Target, a TetR family transcriptional regulator from *Nocardia* (possibly one domain of it): MRGNDSGSDPKSVMRLGFELAIVLLDATEAVATQALERLEVAAGDWARDGVPIDTVQHAIHRGVKVSLDRIDPTGERGCADRAFLVDMLDLLTSTVSRAYVAAIQDP
Starting binder, a nanobody: EVQLQASGGGLVQAGGSLRLSCAASGSDLLTLSMAWYRQSPGKERELVAKSFLFRPSYADSVKGRFTISNDAAKNTVDLQMNSLKPEDTAVYYCNANARVYRRGSAYTENVWGQGTQVTVSS

Modelled complex:
């Protein structure tokens, strides 16, 4: 039994990316930091388990797209929330990339 | 190992403008927040403006006059200060909370830059 089976399959990766995008819209700094720490740990495990990095990056992009589609464009915060999610894509993908590089350097 | 480099301070007349800039450097880091604080002699350091995950917030005393902007890819934050008043005179400090990555691990580090003096004359 693998130690993190629920975190290594493609559906679990997609769910985490989606949940992070939604959680980070309204997160406090402490909650956001914890969420990013969990992503970093998971990405390290995915790298060591041989999960291709593009599988993870596709999941993050799909999660952000779903979140963008849920934003009410007529709401007061609509434009601000869209811009935030695009910037969040940069942060999430960068977090995964750095975790993958770190795991390769320290197998 | 994370370092912040602040610049842009100086002397300006009331009603004038200044732009402060702060860059975070260090290998394998991502910033979560970058902020500007200020401190006048005999007073405590106070938060002026903060960009947390690209969302700006401001102290009431500077709203409408100051604008924070950041570039997460470059790990920089700028503070555009307009309509300056003598009460804005202070040493300004940048601060960052950053994730630092090392050999399969990561940690959050809070870092302060050296201060830059802003003086607003009457």
């Amino acid at each position: 039994m693998r130690g993190n089976d629920s975190g290594s399959d493609p559906k679990s990766v997609m769910r985490l990316g989606f949940e992070l995008a939604i959680v980070l819209l309204d997160a406090t700094e402490a909650v956001a930091t914890q969420a990013l720490e969990r992503l970093e740990v998971a990405a390290g495990d995915w790298a060591r388990d041989g999960v291709p990095i593009d599988t993870v990056q596709h999941a993050i992009h799909r999660g952000v797209k779903v979140s963008l589609d849920r934003i009410d464009p007529t709401g007061e915060r609509g434009c601000a929330d869209r811009a935030f999610l695009v910037d969040m894509l940069d942060l999430l993908t960068s977090t995964v990339s750095r975790a993958y590089v770190a795991a390769i350097q320290d197998p | 190992e994370v370092q912040l480099q602040a610049s842009g301070g100086g002397l300006v007349q009331a009603g004038g403008s200044l732009r402060l800039s702060c860059a975070a450097s260090g290998s394998d880091l991502l910033t979560l927040s970058m902020a500007w604080y200020r401190q006048s002699p005999g007073k405590e350091r106070e938060l002026v403006a903060k960009s947390f995950l690209f969302r700006p917030s401001y102290a009431d005393s500077v709203k409408g006059r100051f604008t924070i902007s950041n570039d997460a890819a470059k790990n920089t934050v700028d503070l555009q200060m307009n309509s300056l008043k003598p009460e804005d005179t202070a040493v300004y400090y940048c601060n960052a909370n950053a994730r630092v990555y090392r050999r399969g691990s990561a940690y959050t580090e809070n870092v302060w830059g050296q201060g830059t003096q802003v003086t607003v004359s009457s």

Residues are numbered sequentially along each chain as shown, not by an antibody scheme. TetR family regulators typically bind DNA and release it when a small molecule binds. Everything below, structures and outcomes alike, was computed with a structural model; the effects are plausible but have not been tested by experiment.

The site was a mostly helical face of the target. It offered a greasy strip (L36, F84, M88, L91), several acids (E29, E37, E40, D81, D87) and one prominent base, R98. In the starting model, the binder's CDR1 lay near the target's T33, S94, T95 and R98, with binder D28 in a salt bridge to R98. From CDR2, K50 paired with the target's E29, while F52, L53, F54 and R55 lay around F84, M88 and D87. From CDR3, N97 hydrogen-bonded to E29, R99 paired with E37 and E40, and Y101 sat against E40 and R98.

## Trial 1: R102G

This substitution replaced a long, charged CDR3 side chain with none at all. R102 had no steady contact with the target. The change is predicted to be neutral, so the working design stayed as it was. G102 made no steady contact either, although the nearby backbone hydrogen bond between binder G104 and target A102 disappeared. The likely reason for so small an effect is that R102 contributed little to the interface.

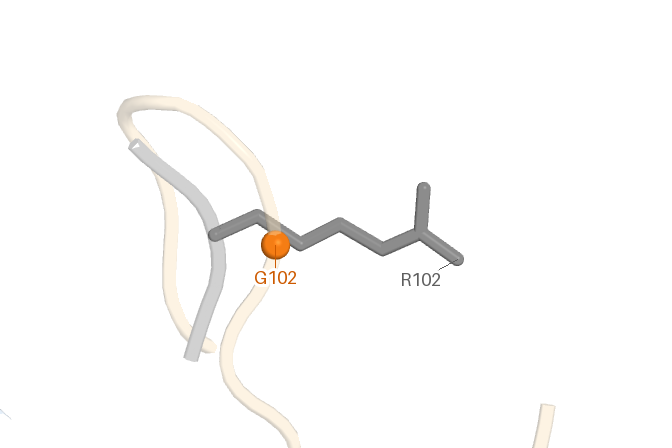
R102G, with the old side chain in gray and the new one in orange; no target residue (these would be blue) is close enough to be drawn. Only one of the repeated predictions is pictured each time, with dashes for its possible hydrogen bonds; a bond that most other predictions lack is treated as absent in the text.

## Trial 2: N97A

N97, in CDR3, hydrogen-bonded to the target's E29. Alanine kept the position small but removed the polar group. The model predicted a large gain, and N97A was carried forward into the working design. A97 had no steady contact of its own. Elsewhere, the backbone of R99 gained a hydrogen bond to R98 and Y101 packed against A102, while Y101 lost its hydrogen bond to E40 and L53 its contact with M88. Perhaps burying the polar asparagine had cost more than its hydrogen bond returned.

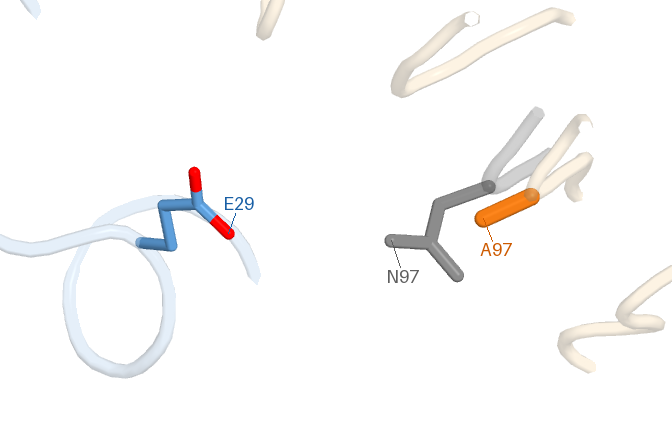
N97A beside target residue E29.

## Trial 3: L30Q, T31V, R102G

Two neighbors in CDR1 changed together with R102. L30 lay against the target's L91, S94, T95 and R98; T31 and R102 had no steady contact. This combination is predicted to bind much worse, and the working design was kept. Yet Q30 still touched L91 and R98, and its side chain hydrogen-bonded to T95 and to the backbone of L91. V31 touched nothing, and G102 only grazed A102. Y101 regained E40 but lost A102. These contacts do not explain so large a loss, and the trial cannot say which substitution was responsible.

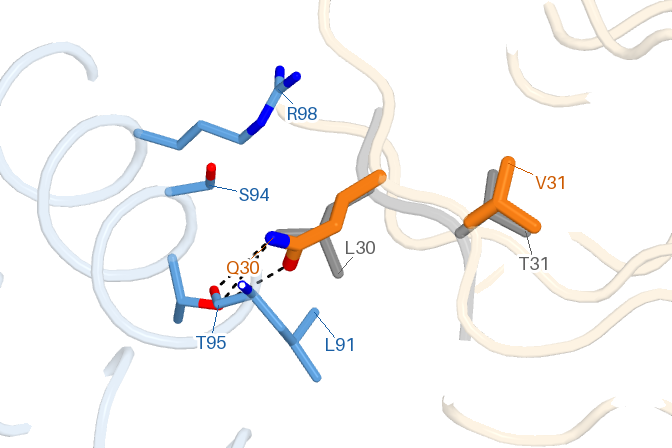
L30Q and T31V near target residues L91, S94, T95 and R98.

## Trial 4: L29M, L30Q, F54S

L29 made only slight contact with the target's R98, L30 covered L91, S94, T95 and R98, and F54, in CDR2, packed against D87 and M88. With all three replaced, the design is predicted to bind better, and the set was carried forward. The pose shifted. M29 had no steady contact, Q30 kept only L91, and the side chain of S54 hydrogen-bonded to the backbone of F84. D28 gained a salt bridge with R98, and L32 settled on E29 and T33, but R99 lost its salt bridges with E37 and E40. The pairing of opposite charges between D28 and R98 may have helped; the three substitutions cannot be separated.

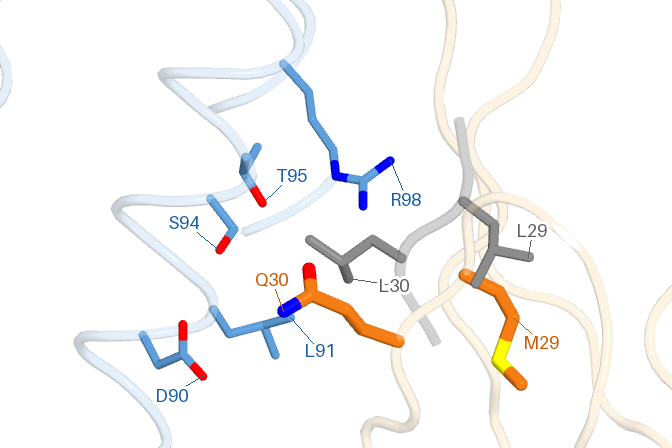
L29M and L30Q near target residues D90, L91, S94, T95 and R98.

## Trial 5: T108G

T108, late in CDR3, lightly touched the target's T33 and E37. Here glycine was tried there alone. It is predicted to impair binding, so T108 stayed in the working design. The backbone of G108 did form a hydrogen bond to D81, and R55 no longer sat close to the like-charged R77. Against that, S54 lost its hydrogen bond to the backbone of F84, which may account for part of the loss.

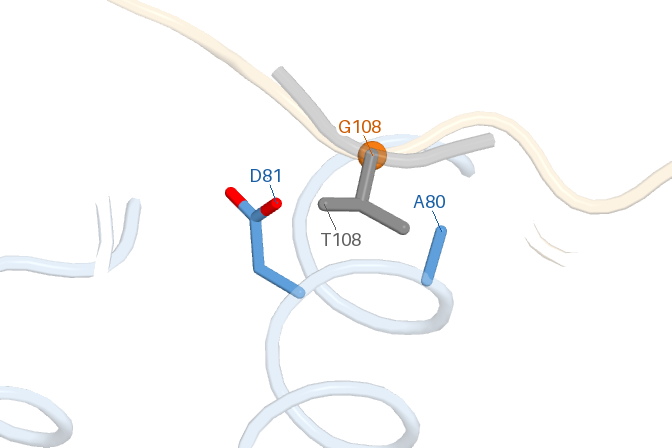
T108G near target residues A80 and D81, with the old binder laid onto the new pose.

## Trial 6: S54L, A97D, A106S

S54 was hydrogen-bonded to the backbone of the target's F84, A97 sat lightly beside E29, and A106 packed against E40. Changing all three is predicted to be strongly deleterious, and none was kept. The model did not settle on a reliable binding arrangement, so no new contacts can be described. One plausible contributor is charge: an aspartate at 97 would bring a second negative group toward E29.

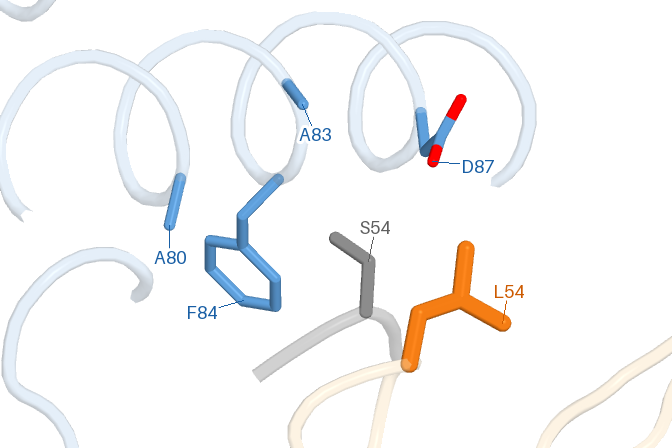
S54L near target residues A80, A83, F84 and D87.

## Trial 7: T31V, T108G

The same glycine at 108 was tried again, now with valine at 31. T31 had no steady contact, and T108 only brushed T33 and E37. Together they are predicted to bind more tightly, and both entered the working design. Neither new residue held a steady contact. The visible changes were nearby: R99 formed a salt bridge with E40, and the backbone of A106 hydrogen-bonded to E40, while L32 lost E29. The R99 charge pair is a likely contributor. Since T108G alone had been predicted to do harm, the gain depended on V31 or on the pairing.

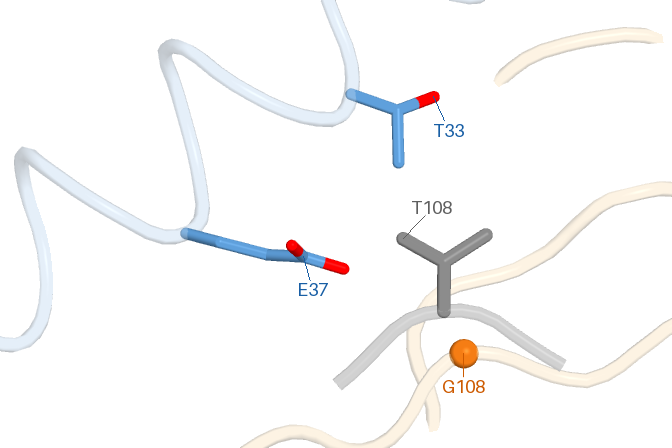
T108G near target residues T33 and E37.

## Trial 8: D28N, R55K, A106P

D28 formed a salt bridge with the target's R98. The side chain of R55 hydrogen-bonded to the backbone of L25, paired with D81 and packed on F84. The backbone of A106 hydrogen-bonded to E40. With all three substituted, a loss is predicted, and the working design stood. N28 only grazed R98; K55 kept L25 and F84 but not D81; P106 packed against E40 without the hydrogen bond. R99 picked up E37. Neutral asparagine cannot form a salt bridge with R98, which may be part of the cost.

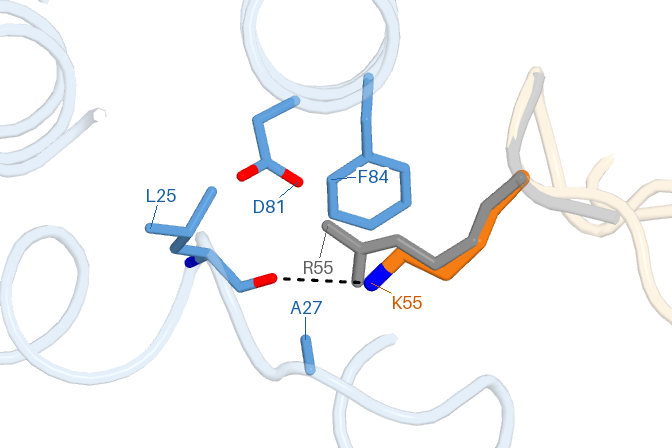
R55K near target residues L25, A27, D81 and F84.

## Trial 9: Q30H, L32M, R55F

Q30 packed on the target's L91, L32 on T33 and L36, and R55 held L25, D81 and F84. The triple change is predicted to bind much more weakly and was dropped. H30 reached L91 and S94, and M32 touched L36 and L91, so CDR1 remained in contact. F55, however, only brushed D81 and F84. An uncharged phenylalanine cannot replace the salt bridge to D81, a likely part of the loss.

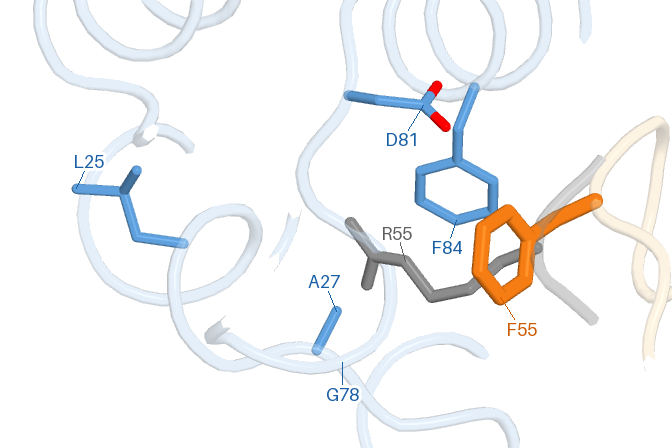
R55F near target residues L25, A27, G78, D81 and F84.

## Trial 10: L32R, S54R, A97G

L32 packed on the target's T33 and L36. S54 hydrogen-bonded to the backbone of F84 and, through both backbone and side chain, to D87. A97 lay lightly by E29. The substitutions are together predicted to impair binding severely, and the working design was unchanged. R32 paired with E40 and R54 with D87 and D90, but the pose shifted: S33 lost E29, and F52 lost T28 and F84. The new charge pairs probably did not repay the disruption caused by two much larger side chains.

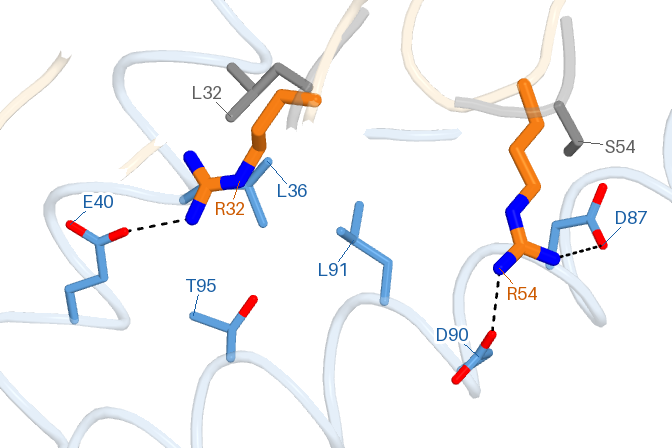
S54R and L32R near target residues L36, E40, D87, D90, L91 and T95, with the old binder laid onto the new pose.

## Trial 11: Q30S, R55H

Q30 packed on the target's L91, and R55 again held L25, D81 and F84. Replacing both brought a large predicted loss, so neither was kept. The binder adopted a different pose, in which S30 packed on T28 and its side chain hydrogen-bonded to the backbone of E29, while H55 moved onto L91. Histidine is shorter than arginine and usually carries less positive charge, which may be why the tie to D81 was not kept.

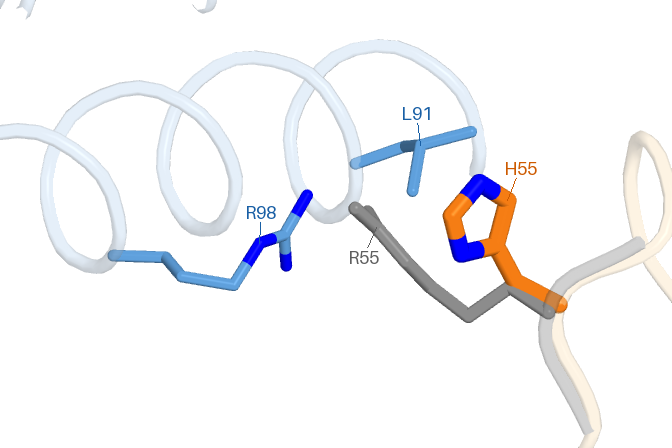
R55H near target residues L91 and R98, with the old binder laid onto the new pose.

## Trial 12: S33Y, Y101I, G104Q

S33 hydrogen-bonded to the target's E29, Y101 packed on R98, and G104 lightly touched E40 and A102. The trio is predicted to be strongly deleterious and was not adopted. Y33 packed against E29 without the hydrogen bond, I101 still covered R98, and Q104 packed on V101 and A102. Q30 gained a hydrogen bond to R98, but D28 lost its salt bridge there and L32 lost T33. Tyrosine is far bulkier than serine and may have crowded the CDR1 contacts.

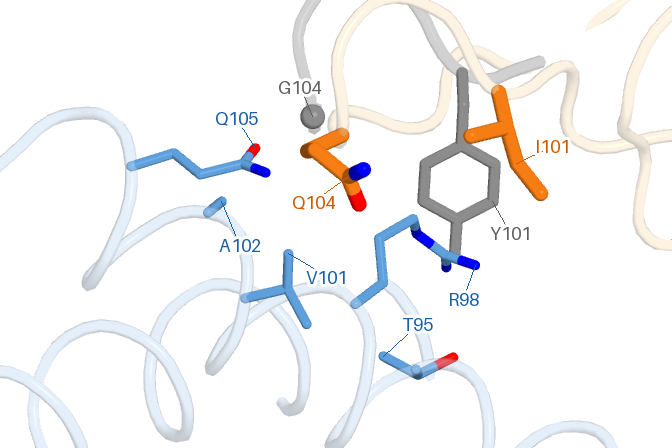
G104Q and Y101I near target residues T95, R98, V101, A102 and Q105.

## Trial 13: D28E, R55L

D28 paired with the target's R98, and R55 with D81, alongside its contacts to L25 and F84. The two substitutions are predicted to bind far worse, leaving the working design in place. E28 kept the salt bridge and also packed on R98. L55 still packed on F84 but lost both L25 and D81. Leucine has no charge to offer D81, so position 55 is the likelier source of trouble, though the pair was not separated.

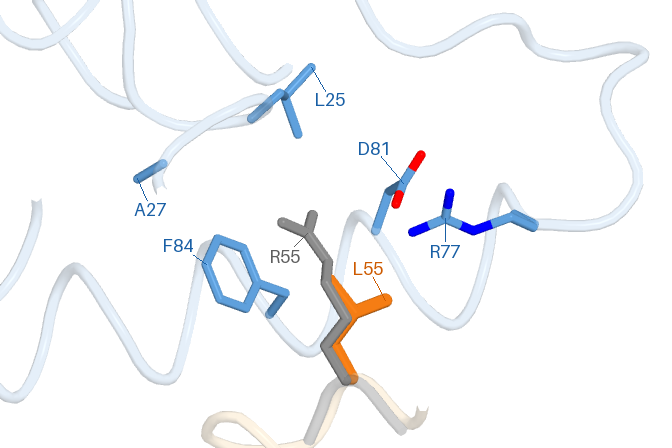
R55L near target residues L25, A27, R77, D81 and F84.

## Trial 14: S54F, G108T

This trial put back the starting residues at both positions. S54 held the backbone of the target's F84 and also D87; G108 had no steady contact. A large loss is predicted, and S54 and G108 were retained. F54 packed on D87 and M88, and T108 grazed E37. R99 gained E37, but the pose shifted, and the contacts from D28 to R98, L32 to T33 and S33 to E29 were lost. Phenylalanine cannot make serine's side-chain hydrogen bonds, and its bulk may have displaced the loop.

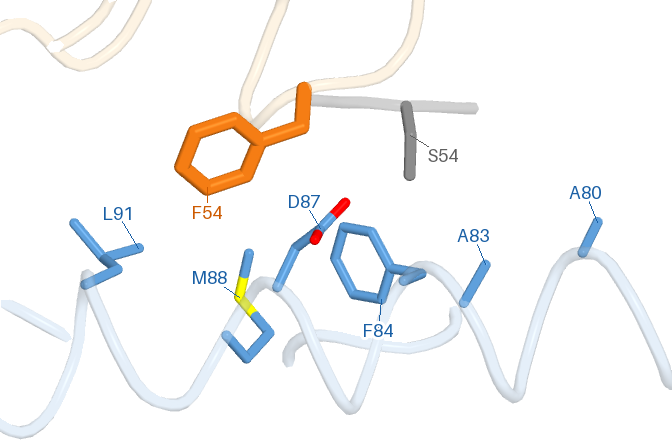
S54F near target residues A80, A83, F84, D87, M88 and L91.

## Trial 15: L32R, S105W, A106Q

L32 packed on the target's T33 and L36, S105 was only just in reach of E40, and the backbone of A106 hydrogen-bonded to E40. The combination is predicted to do great harm and was set aside. R32 packed on and hydrogen-bonded to T33 but lost L36. W105 covered E40 and A99, Q106 merely grazed E40, and D28 lost its salt bridge with R98. A charged side chain is a poor substitute for leucine beside greasy L36, which may explain part of the result.

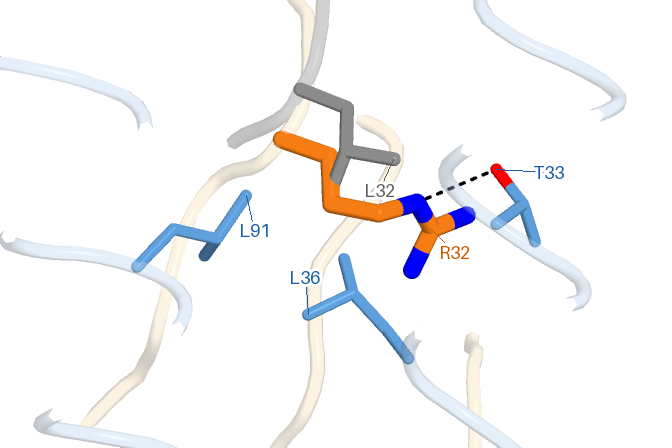
L32R near target residues T33, L36 and L91.

## Trial 16: Q30S, F52M, Y101D

Q30 packed on the target's L91, F52 on T28, E29, A32 and F84, and Y101 on R98. The three substitutions together are predicted to weaken binding greatly, and the working design was left alone. S30 hydrogen-bonded to R98, M52 kept all its contacts except A32, and D101 had no steady contact. The D28 salt bridge to R98 and the A106 hydrogen bond to E40 were gone, and R99 now sat near the like-charged R98. Losing tyrosine's broad aromatic surface over R98 probably contributed.

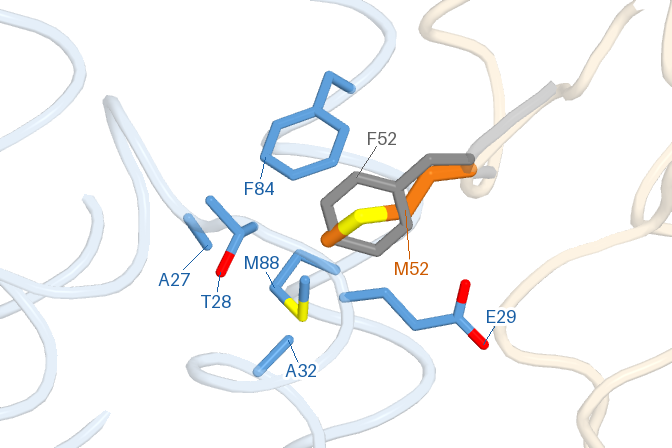
F52M near target residues A27, T28, E29, A32, F84 and M88.

## The best design

The best design overall was the one formed in trial 7, carrying L29M, L30Q, T31V, F54S, N97A and T108G. It is predicted to bind far better than the starting nanobody, with a confidently modelled interface.

Final binder: EVQLQASGGGLVQAGGSLRLSCAASGSDMQVLSMAWYRQSPGKERELVAKSFLSRPSYADSVKGRFTISNDAAKNTVDLQMNSLKPEDTAVYYCNAAARVYRRGSAYGENVWGQGTQVTVSS

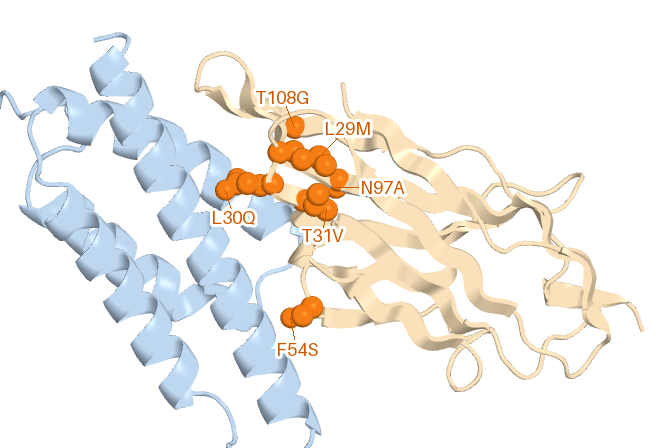
The whole final complex, with the target in pale blue, the binder in pale orange and the side chains that differ from the start as orange spheres.

## What this target wants from a binder

The predictions favor charge pairs at the edges of a snug, partly greasy contact. Arginine at 55 looks most valuable: it reaches L25, D81 and F84 together, and every set that replaced it, with lysine, phenylalanine, histidine or leucine, was predicted to do worse. An acid at 28 suits R98; glutamate kept that salt bridge, so its poor result may belong to its partner. K50, facing E29, and R99, facing E40, also fit the pattern but were never varied.

Position 54 favors small, polar serine, which can hydrogen-bond around F84 and D87; leucine, arginine and phenylalanine all appeared in losing sets. At 32, leucine fits T33 and L36, and arginine is best avoided. Serine at 33, phenylalanine at 52 and an aromatic at 101 are the safer choices, though each was tested only in company. L53 covers the greasy strip and was not tested.

At 97, small, uncharged alanine has the clearest support, since it was tried alone; aspartate and glycine fared badly only within sets. Glutamine at 30 and glycine at 108 depend on context, as each appeared in both better and worse designs. Above all, the predictions advise against trading a fitted side chain for a bulkier one just to gain a contact: several such swaps made new contacts and still lost.